Biochemist: The target is coenzyme PQQ synthesis protein D from Nitrospirota: MAADDFIVTLSNQEACMSHAVQVSKEDLMSLSLLVPKQRQDVHSTMLDWESVVLNLSTGRYYTLNPVGALIWNQCQGDRSLAEILESVCREFDVPADQAHRDLMELMRHLEEEGLLHIERR

The starting binder is a nanobody, numbered sequentially: QVQLVETGGGLVQPGGSLRLSCTASGFSSNAHFMTWYRQAPGKQRELVAVIFLADDKTNYTDSVRGRFTISRDNTKNMVYLQMNSLKPEDTAVYYCNVGPNSSWGQGTQVTVSS

The two are predicted to dock like this:
């Protein structure tokens, strides 16, 4: 079984702190209904601002860059994607619309790989 | 580049024990976990055991839980697999890994037969 590397790429990771959120009210309302939660058979650790996530059922593992690690650590079933998006924009200097697109792409990939589940409220 | 050398395999009767050792070199301080995988003929390589380097927490696939113990010696970059109560279905080539890393060693053969 091969180990898989999976890295979240957000533009301008080294840039300064970001400006106001530039995501439509309709998109924010949709994100507020989506709550991600890590699956029980997944284990992760953080080192040097990156996370490594291991799927214990498949034996595959993935690496997440600092932005992905921030997102992943908040996927505990207790906050929405809107709240997670806000934290990304607060901690990193990225345009909010790009952060939104990259967050959704990461959520799709993590769910496809069996690492988390997204519940709709 | 990571280099992995597995040793300690052999032929053993059912109910017996073996201790596998793995020497890992060439990995960066970015290592997060050490693992054992195994591959039986005609089957996919499967996870057997993992130890996480940040907290030494361990986990095992269900078929070996309670019989196998993973451990490490961080002063020597060594990882071990103590295998007790061996069964014929444990017959496989065993591989260690230090994650994240995509290269593999030659493995060590474990054969459990009467």
């Amino acid at each position: 079984m091969a180990a898989d590397d999976f890295i979240v790429t957000l533009s301008n990771q080294e840039a300064c702190m970001s400006h106001a959120v530039q995501v439509s009210k309709e998109d924010l309302m949709s994100l507020s209904l989506l709550v991600p939660k890590q699956r029980q058979d997944v284990h992760s650790t953080m080192l040097d601002w990156e996370s490594v996530v291991l799927n214990l059922s498949t034996g595959r593992y993935y690496t997440l860059n600092p932005v992905g690690a921030l997102i992943w650590n908040q996927c505990q079933g207790d906050r929405s994607l809107a709240e997670i998006l806000e934290s990304v924009c607060r901690e990193f200097d990225v345009p909010a619309d790009q952060a939104h697109r990259d967050l959704m792409e990461l959520m799709r990939h993590l769910e496809e790989e069996g690492l988390l589940h997204i519940e709709r409220r | 580049q990571v280099q992995l050398v597995e040793t300690g395999g052999g032929l053993v009767q059912p109910g017996g024990s073996l201790r596998l050792s793995c020497t890992a070199s060439g990995f960066s301080s970015n290592a997060h976990f050490m693992t054992w995988y195994r591959q039986a003929p005609g089957k996919q390589r499967e996870l057997v055991a993992v130890i996480f380097l940040a907290d030494d927490k361990t986990n095992y696939t269900d078929s070996v839980r309670g019989r196998f113990t993973i451990s490490r010696d961080n002063t020597k970059n060594m990882v071990y697999l103590q295998m007790n109560s061996l069964k014929p279905e444990d017959t496989a080539v065993y591989y260690c890994n230090v994650g994240p890393n995509s290269s593999w060693g030659q493995g060590t053969q474990v054969t459990v037969s009467s």

Where is the site?

Structural biologist: Mostly on the target's strands: H43 to L47, E50 to V52, L54, N55, G59, Y61 and T63, plus M1 and L56 in loops. The starting nanobody has no reliable pose. All structures and binding effects here are computed, not measured.

Biochemist: Does F52L+P100Y improve or worsen binding?

Structural biologist: It is predicted to worsen it. CDR2 loses an aromatic ring and CDR3 gains one, but the binder remains unsettled, so contacts offer no explanation.

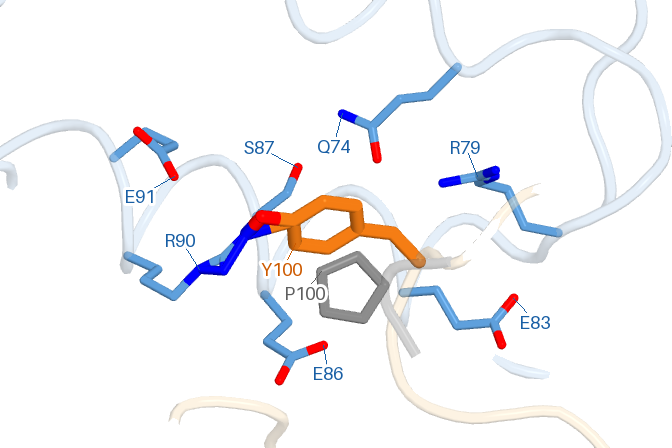
P100Y near target E83, E86 and R90, with the old binder laid onto the new pose; old side chains are gray, new ones orange and target residues blue. Throughout, dashed lines are the polar contacts of just the one model drawn; the text counts only contacts that most of the models share.

Biochemist: Up, down or flat for P100M?

Structural biologist: Down, in the prediction, and still without a dependable pose. Both replacements remove proline's rigidity, which CDR3 may need.

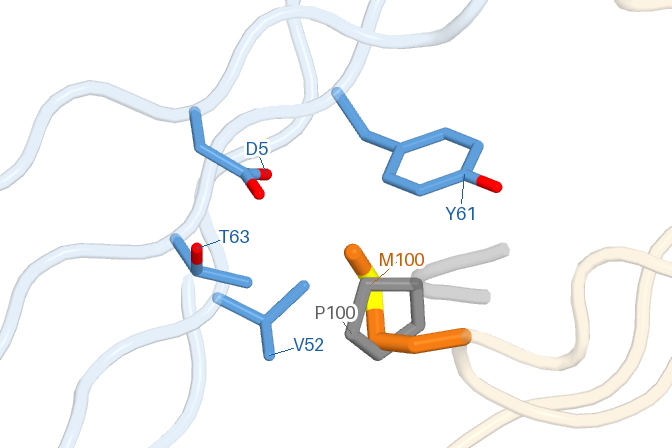
P100M with target V52, Y61 and T63.

Biochemist: Does G99Y sacrifice binding strength?

Structural biologist: Yes, predicted strength falls. A large aromatic replacing this CDR3 glycine yields no trustworthy interface.

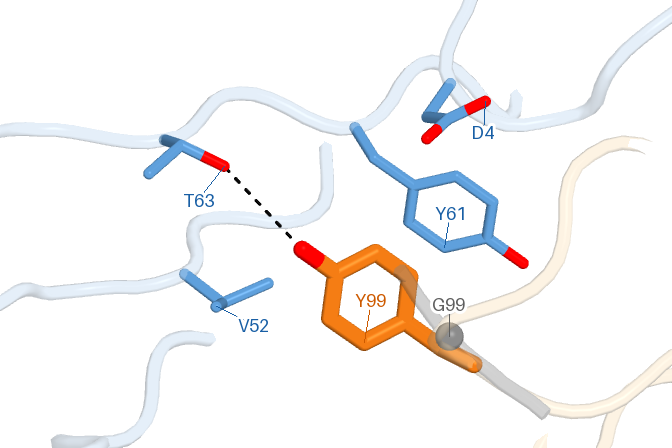
G99Y with target V52, Y61 and T63.

Biochemist: How would binding shift with F33Q+K57E?

Structural biologist: It is expected to weaken. CDR1 loses a hydrophobic ring and a CDR2 charge reverses, but the placement stays uncertain and neither mutation can be singled out.

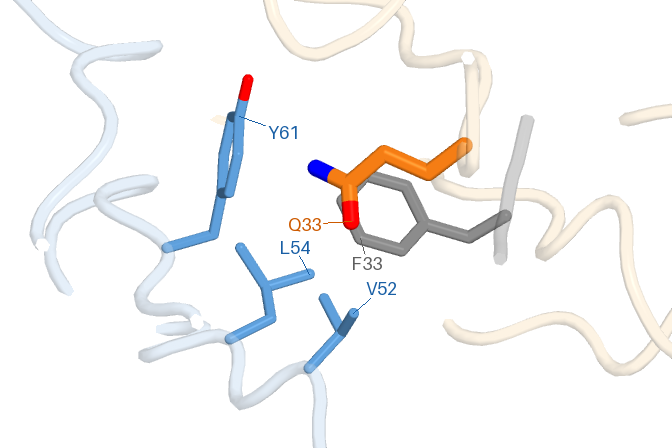
F33Q with target V52, L54 and Y61.

Biochemist: True or false: N101W binds less tightly than the starting design.

Structural biologist: False; modelled binding is roughly equal. Tryptophan in CDR3 leaves the pose unresolved, so we keep the original.

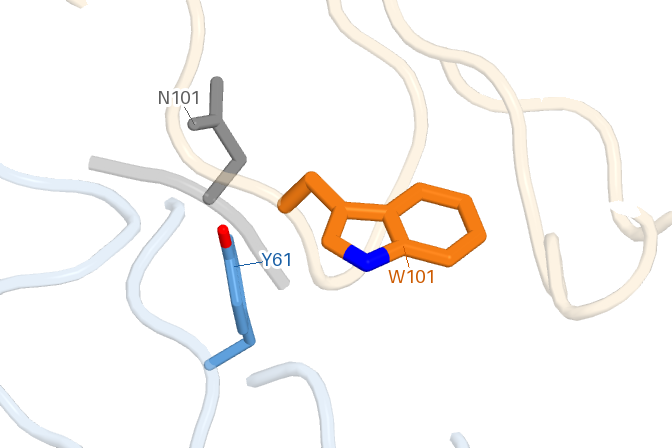
N101W with target Y61.

Biochemist: Is G99L worth synthesizing for tighter binding?

Structural biologist: Yes, the predicted gain is large. The binder now takes a defined pose, with leucine against target Y61. Glycine has no side chain to offer and tyrosine did worse, so a medium-sized aliphatic group probably fits best. This becomes the best design so far.

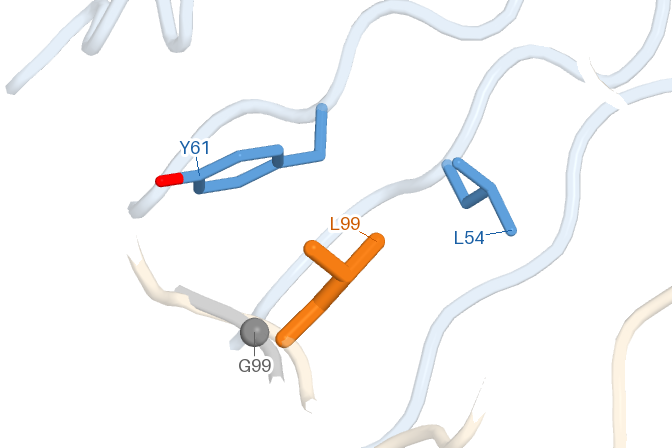
G99L with target L54 and Y61.

Biochemist: Does adding N30Y+A31M improve or worsen binding?

Structural biologist: It worsens predicted binding. Both CDR1 residues only grazed target L47; tyrosine now makes no steady contact and methionine still just grazes it. Meanwhile binder L47 leaves target L54, and binder N59 loses its hydrogen bond to target H43. The extra bulk seems to disturb more than it adds.

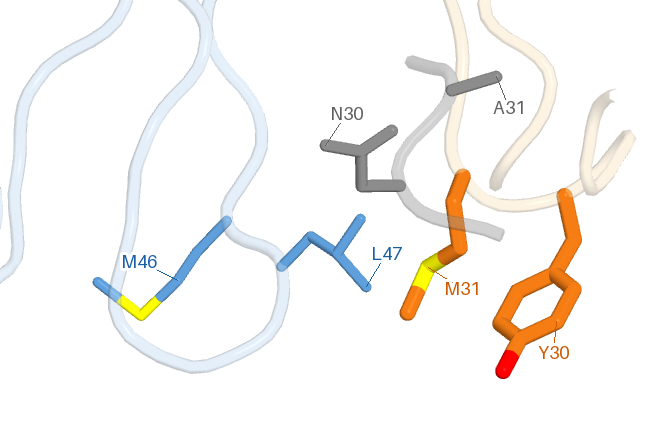
N30Y+A31M with target M46 and L47, the old binder laid onto the new pose.

Biochemist: Up, down or flat for F33T?

Structural biologist: Sharply down, as modelled. The CDR1 phenylalanine lies across target S44, T45, V52 and L54. With threonine there is no reliable pose, presumably because so small a side chain cannot cover that patch.

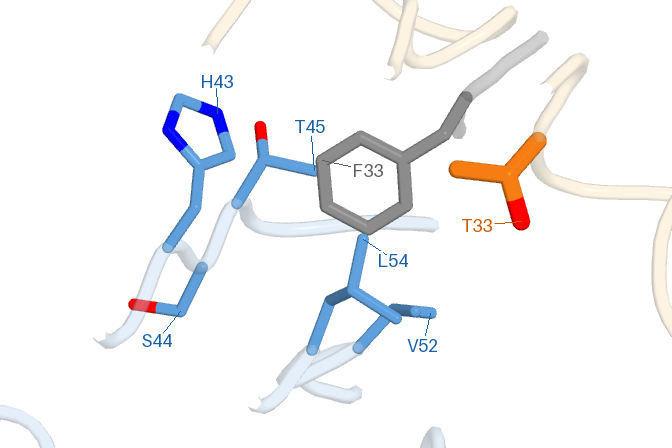
F33T with target S44, T45, V52 and L54.

Biochemist: Does F52Y+L99K sacrifice binding strength?

Structural biologist: Yes, the computed loss is large. Binder F52 rested on target H43 and binder L99 on target Y61; now the pose is lost. Putting a charge in leucine's hydrophobic contact is a plausible cause, though the added hydroxyl could contribute.

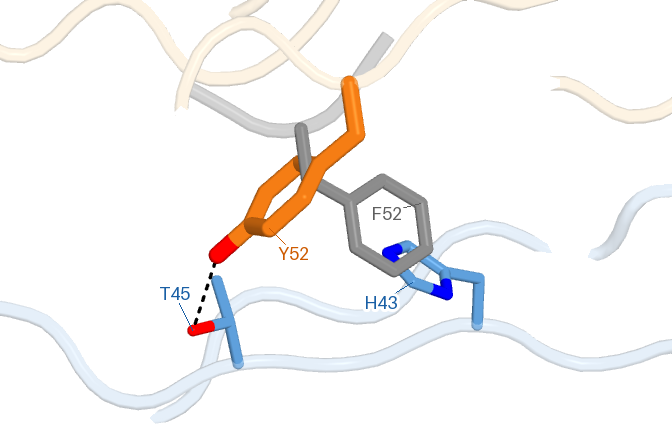
F52Y with target H43 and T45.

Biochemist: How would binding shift with H32I?

Structural biologist: It is predicted to weaken greatly. This CDR1 histidine hydrogen-bonds to target T45, including its backbone, and touches target M46, L47, S51 and V52. Isoleucine has neither a flat ring nor side-chain hydrogen bonding, which may be why the binder no longer settles.

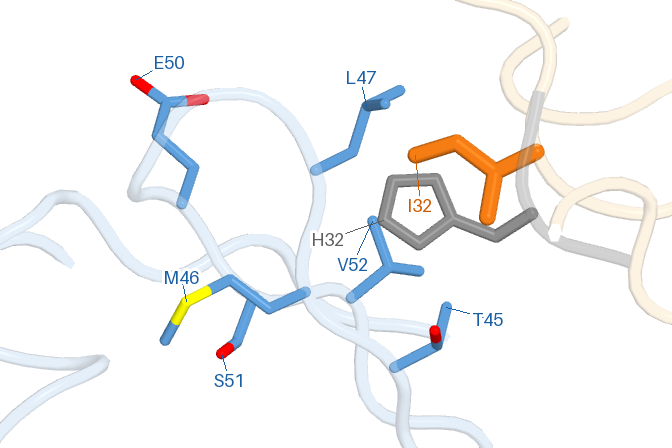
H32I with target T45, L47, S51 and V52.

Biochemist: True or false: N59Y binds less tightly than the best design so far.

Structural biologist: False; predicted binding is about equal. In CDR2, tyrosine swaps a hydrogen bond to target H43 for packing against it, and still touches target L56. Binder F33 loses target T45, and binder L47 loses target L54. Gains and losses apparently cancel, and asparagine stays.

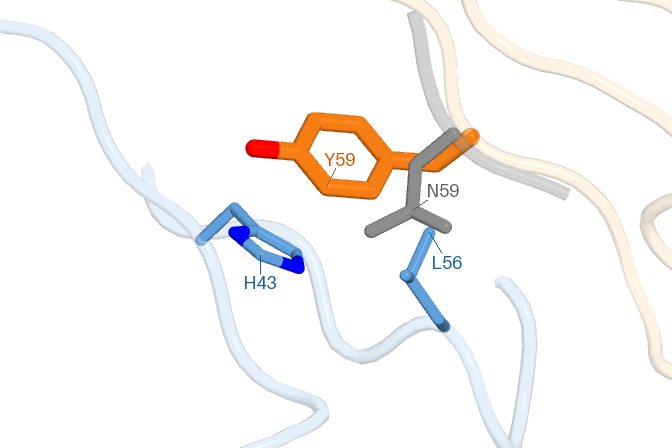
N59Y with target H43 and L56.

Biochemist: Is F52D+K57R worth synthesizing?

Structural biologist: Likely so; modelled binding improves. Where phenylalanine only leaned on target H43, aspartate hydrogen-bonds to it and touches target T45. Lysine had no steady contact, whereas arginine packs against that histidine, as binder F33 now does. Binder H32 gives up a hydrogen bond to target T45 and contact with target M46. Engaging the histidine more fully seems to outweigh that, though the credit can't be divided. Both mutations join G99L.

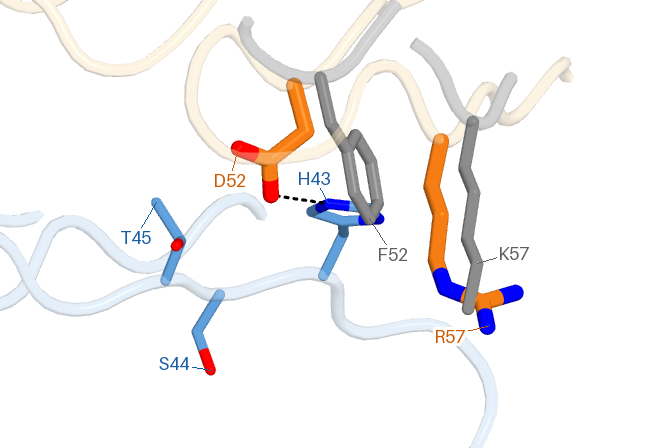
F52D+K57R with target H43, S44 and T45.

Biochemist: Does D52P+A54K improve or worsen binding?

Structural biologist: The prediction is worse. Proline still touches target T45 but cannot hydrogen-bond to target H43, and binder N59 loses its bond there too. Alanine brushed target T45; lysine merely brushes target L47. Binder F33 also leaves target L54. New hydrogen bonds from binder H32 and the backbone of binder R57 apparently don't compensate.

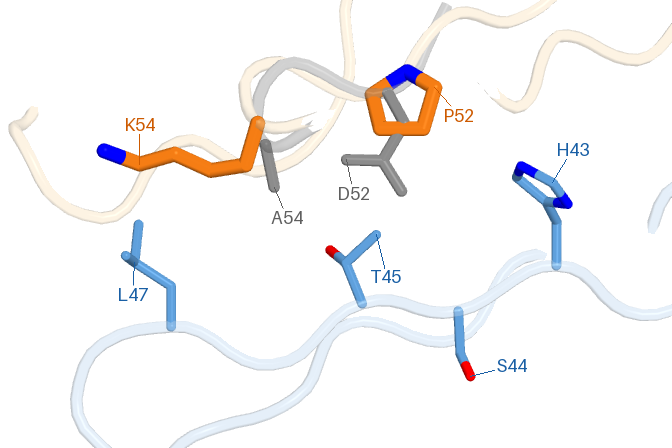
D52P+A54K with target H43, T45 and L47.

Biochemist: Up, down or flat for D52N+N59L?

Structural biologist: Down, by computation. Both original residues hydrogen-bond to target H43, and neither replacement does. The new asparagine only skims target S44 and T45, while leucine rests on target H43 and L56. Binder F33 loses target H43, although binder H32 regains a bond to target T45. Since N59Y was neutral in an earlier design, I suspect the missing aspartate, but this mutant doesn't isolate it.

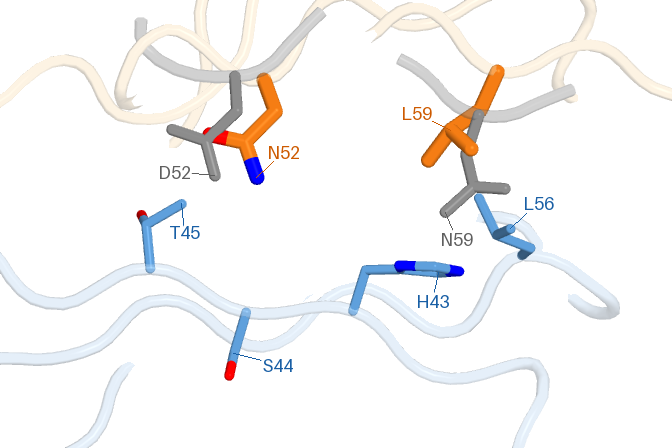
D52N+N59L with target H43, S44, T45 and L56.

Biochemist: Does A54V sacrifice binding strength?

Structural biologist: No, predicted strength improves. Alanine scarcely reached target T45, while valine packs against both target T45 and L47. Two extra methyl groups probably fill a small nonpolar gap beside CDR2. This mutation is carried forward.

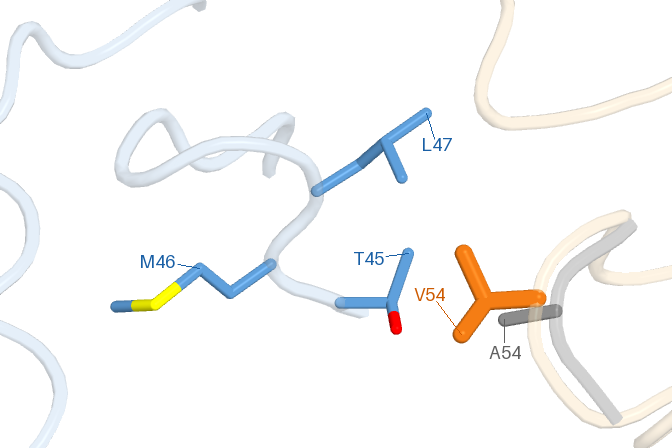
A54V with target T45, M46 and L47.

Biochemist: How would binding shift with H32N+D52R?

Structural biologist: It is expected to weaken severely, and the pose moves. Histidine sat against target T45, L47, S51 and V52 and bonded to the backbone of target E50; asparagine instead touches and hydrogen-bonds to target Y61. Arginine abandons aspartate's partners, target H43 and T45, for target L47 and a salt bridge with target D48. Binder L99 gains target L54, but binder F33 loses it, and framework Y37 loses target G59. The new contacts seem a poor substitute for the old arrangement.

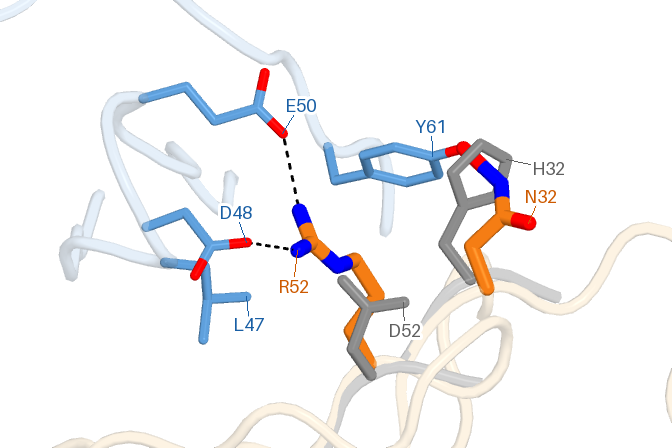
H32N+D52R with target L47, D48, E50 and Y61, the old binder laid onto the new pose.

Biochemist: Which design is best overall?

Structural biologist: F52D+A54V+K57R+G99L, with a confidently modelled interface and far better predicted binding than the start: QVQLVETGGGLVQPGGSLRLSCTASGFSSNAHFMTWYRQAPGKQRELVAVIDLVDDRTNYTDSVRGRFTISRDNTKNMVYLQMNSLKPEDTAVYYCNVLPNSSWGQGTQVTVSS

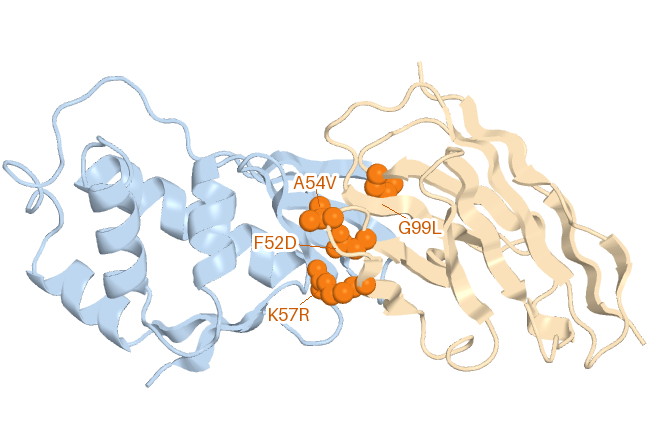
The final complex, target pale blue and binder pale orange, with side chains that differ from the start as orange spheres.

Biochemist: So what does this target want from a binder?

Structural biologist: The predictions favor rings against its strands: histidine at binder position 32 for packing and hydrogen bonding, and phenylalanine at 33 for broad coverage. They favor modest aliphatic groups nearby, with leucine at 99 against target Y61, flanked by the native proline at 100, and valine at 54 against target T45 and L47. Around target H43, they favor aspartate at 52 together with arginine at 57, plus asparagine at 59, where tyrosine was tolerated earlier. The binder's framework Y37, R45, L47 and W104 extend the interface over target M1, L54, L56 and G59, though they remain untested.

The predictions argue against removing either CDR1 ring, enlarging positions 30 and 31 together, placing tyrosine at 99, or replacing the proline at 100. Combinations that put lysine at 54 or 99, or remove the aspartate at 52, are also best avoided.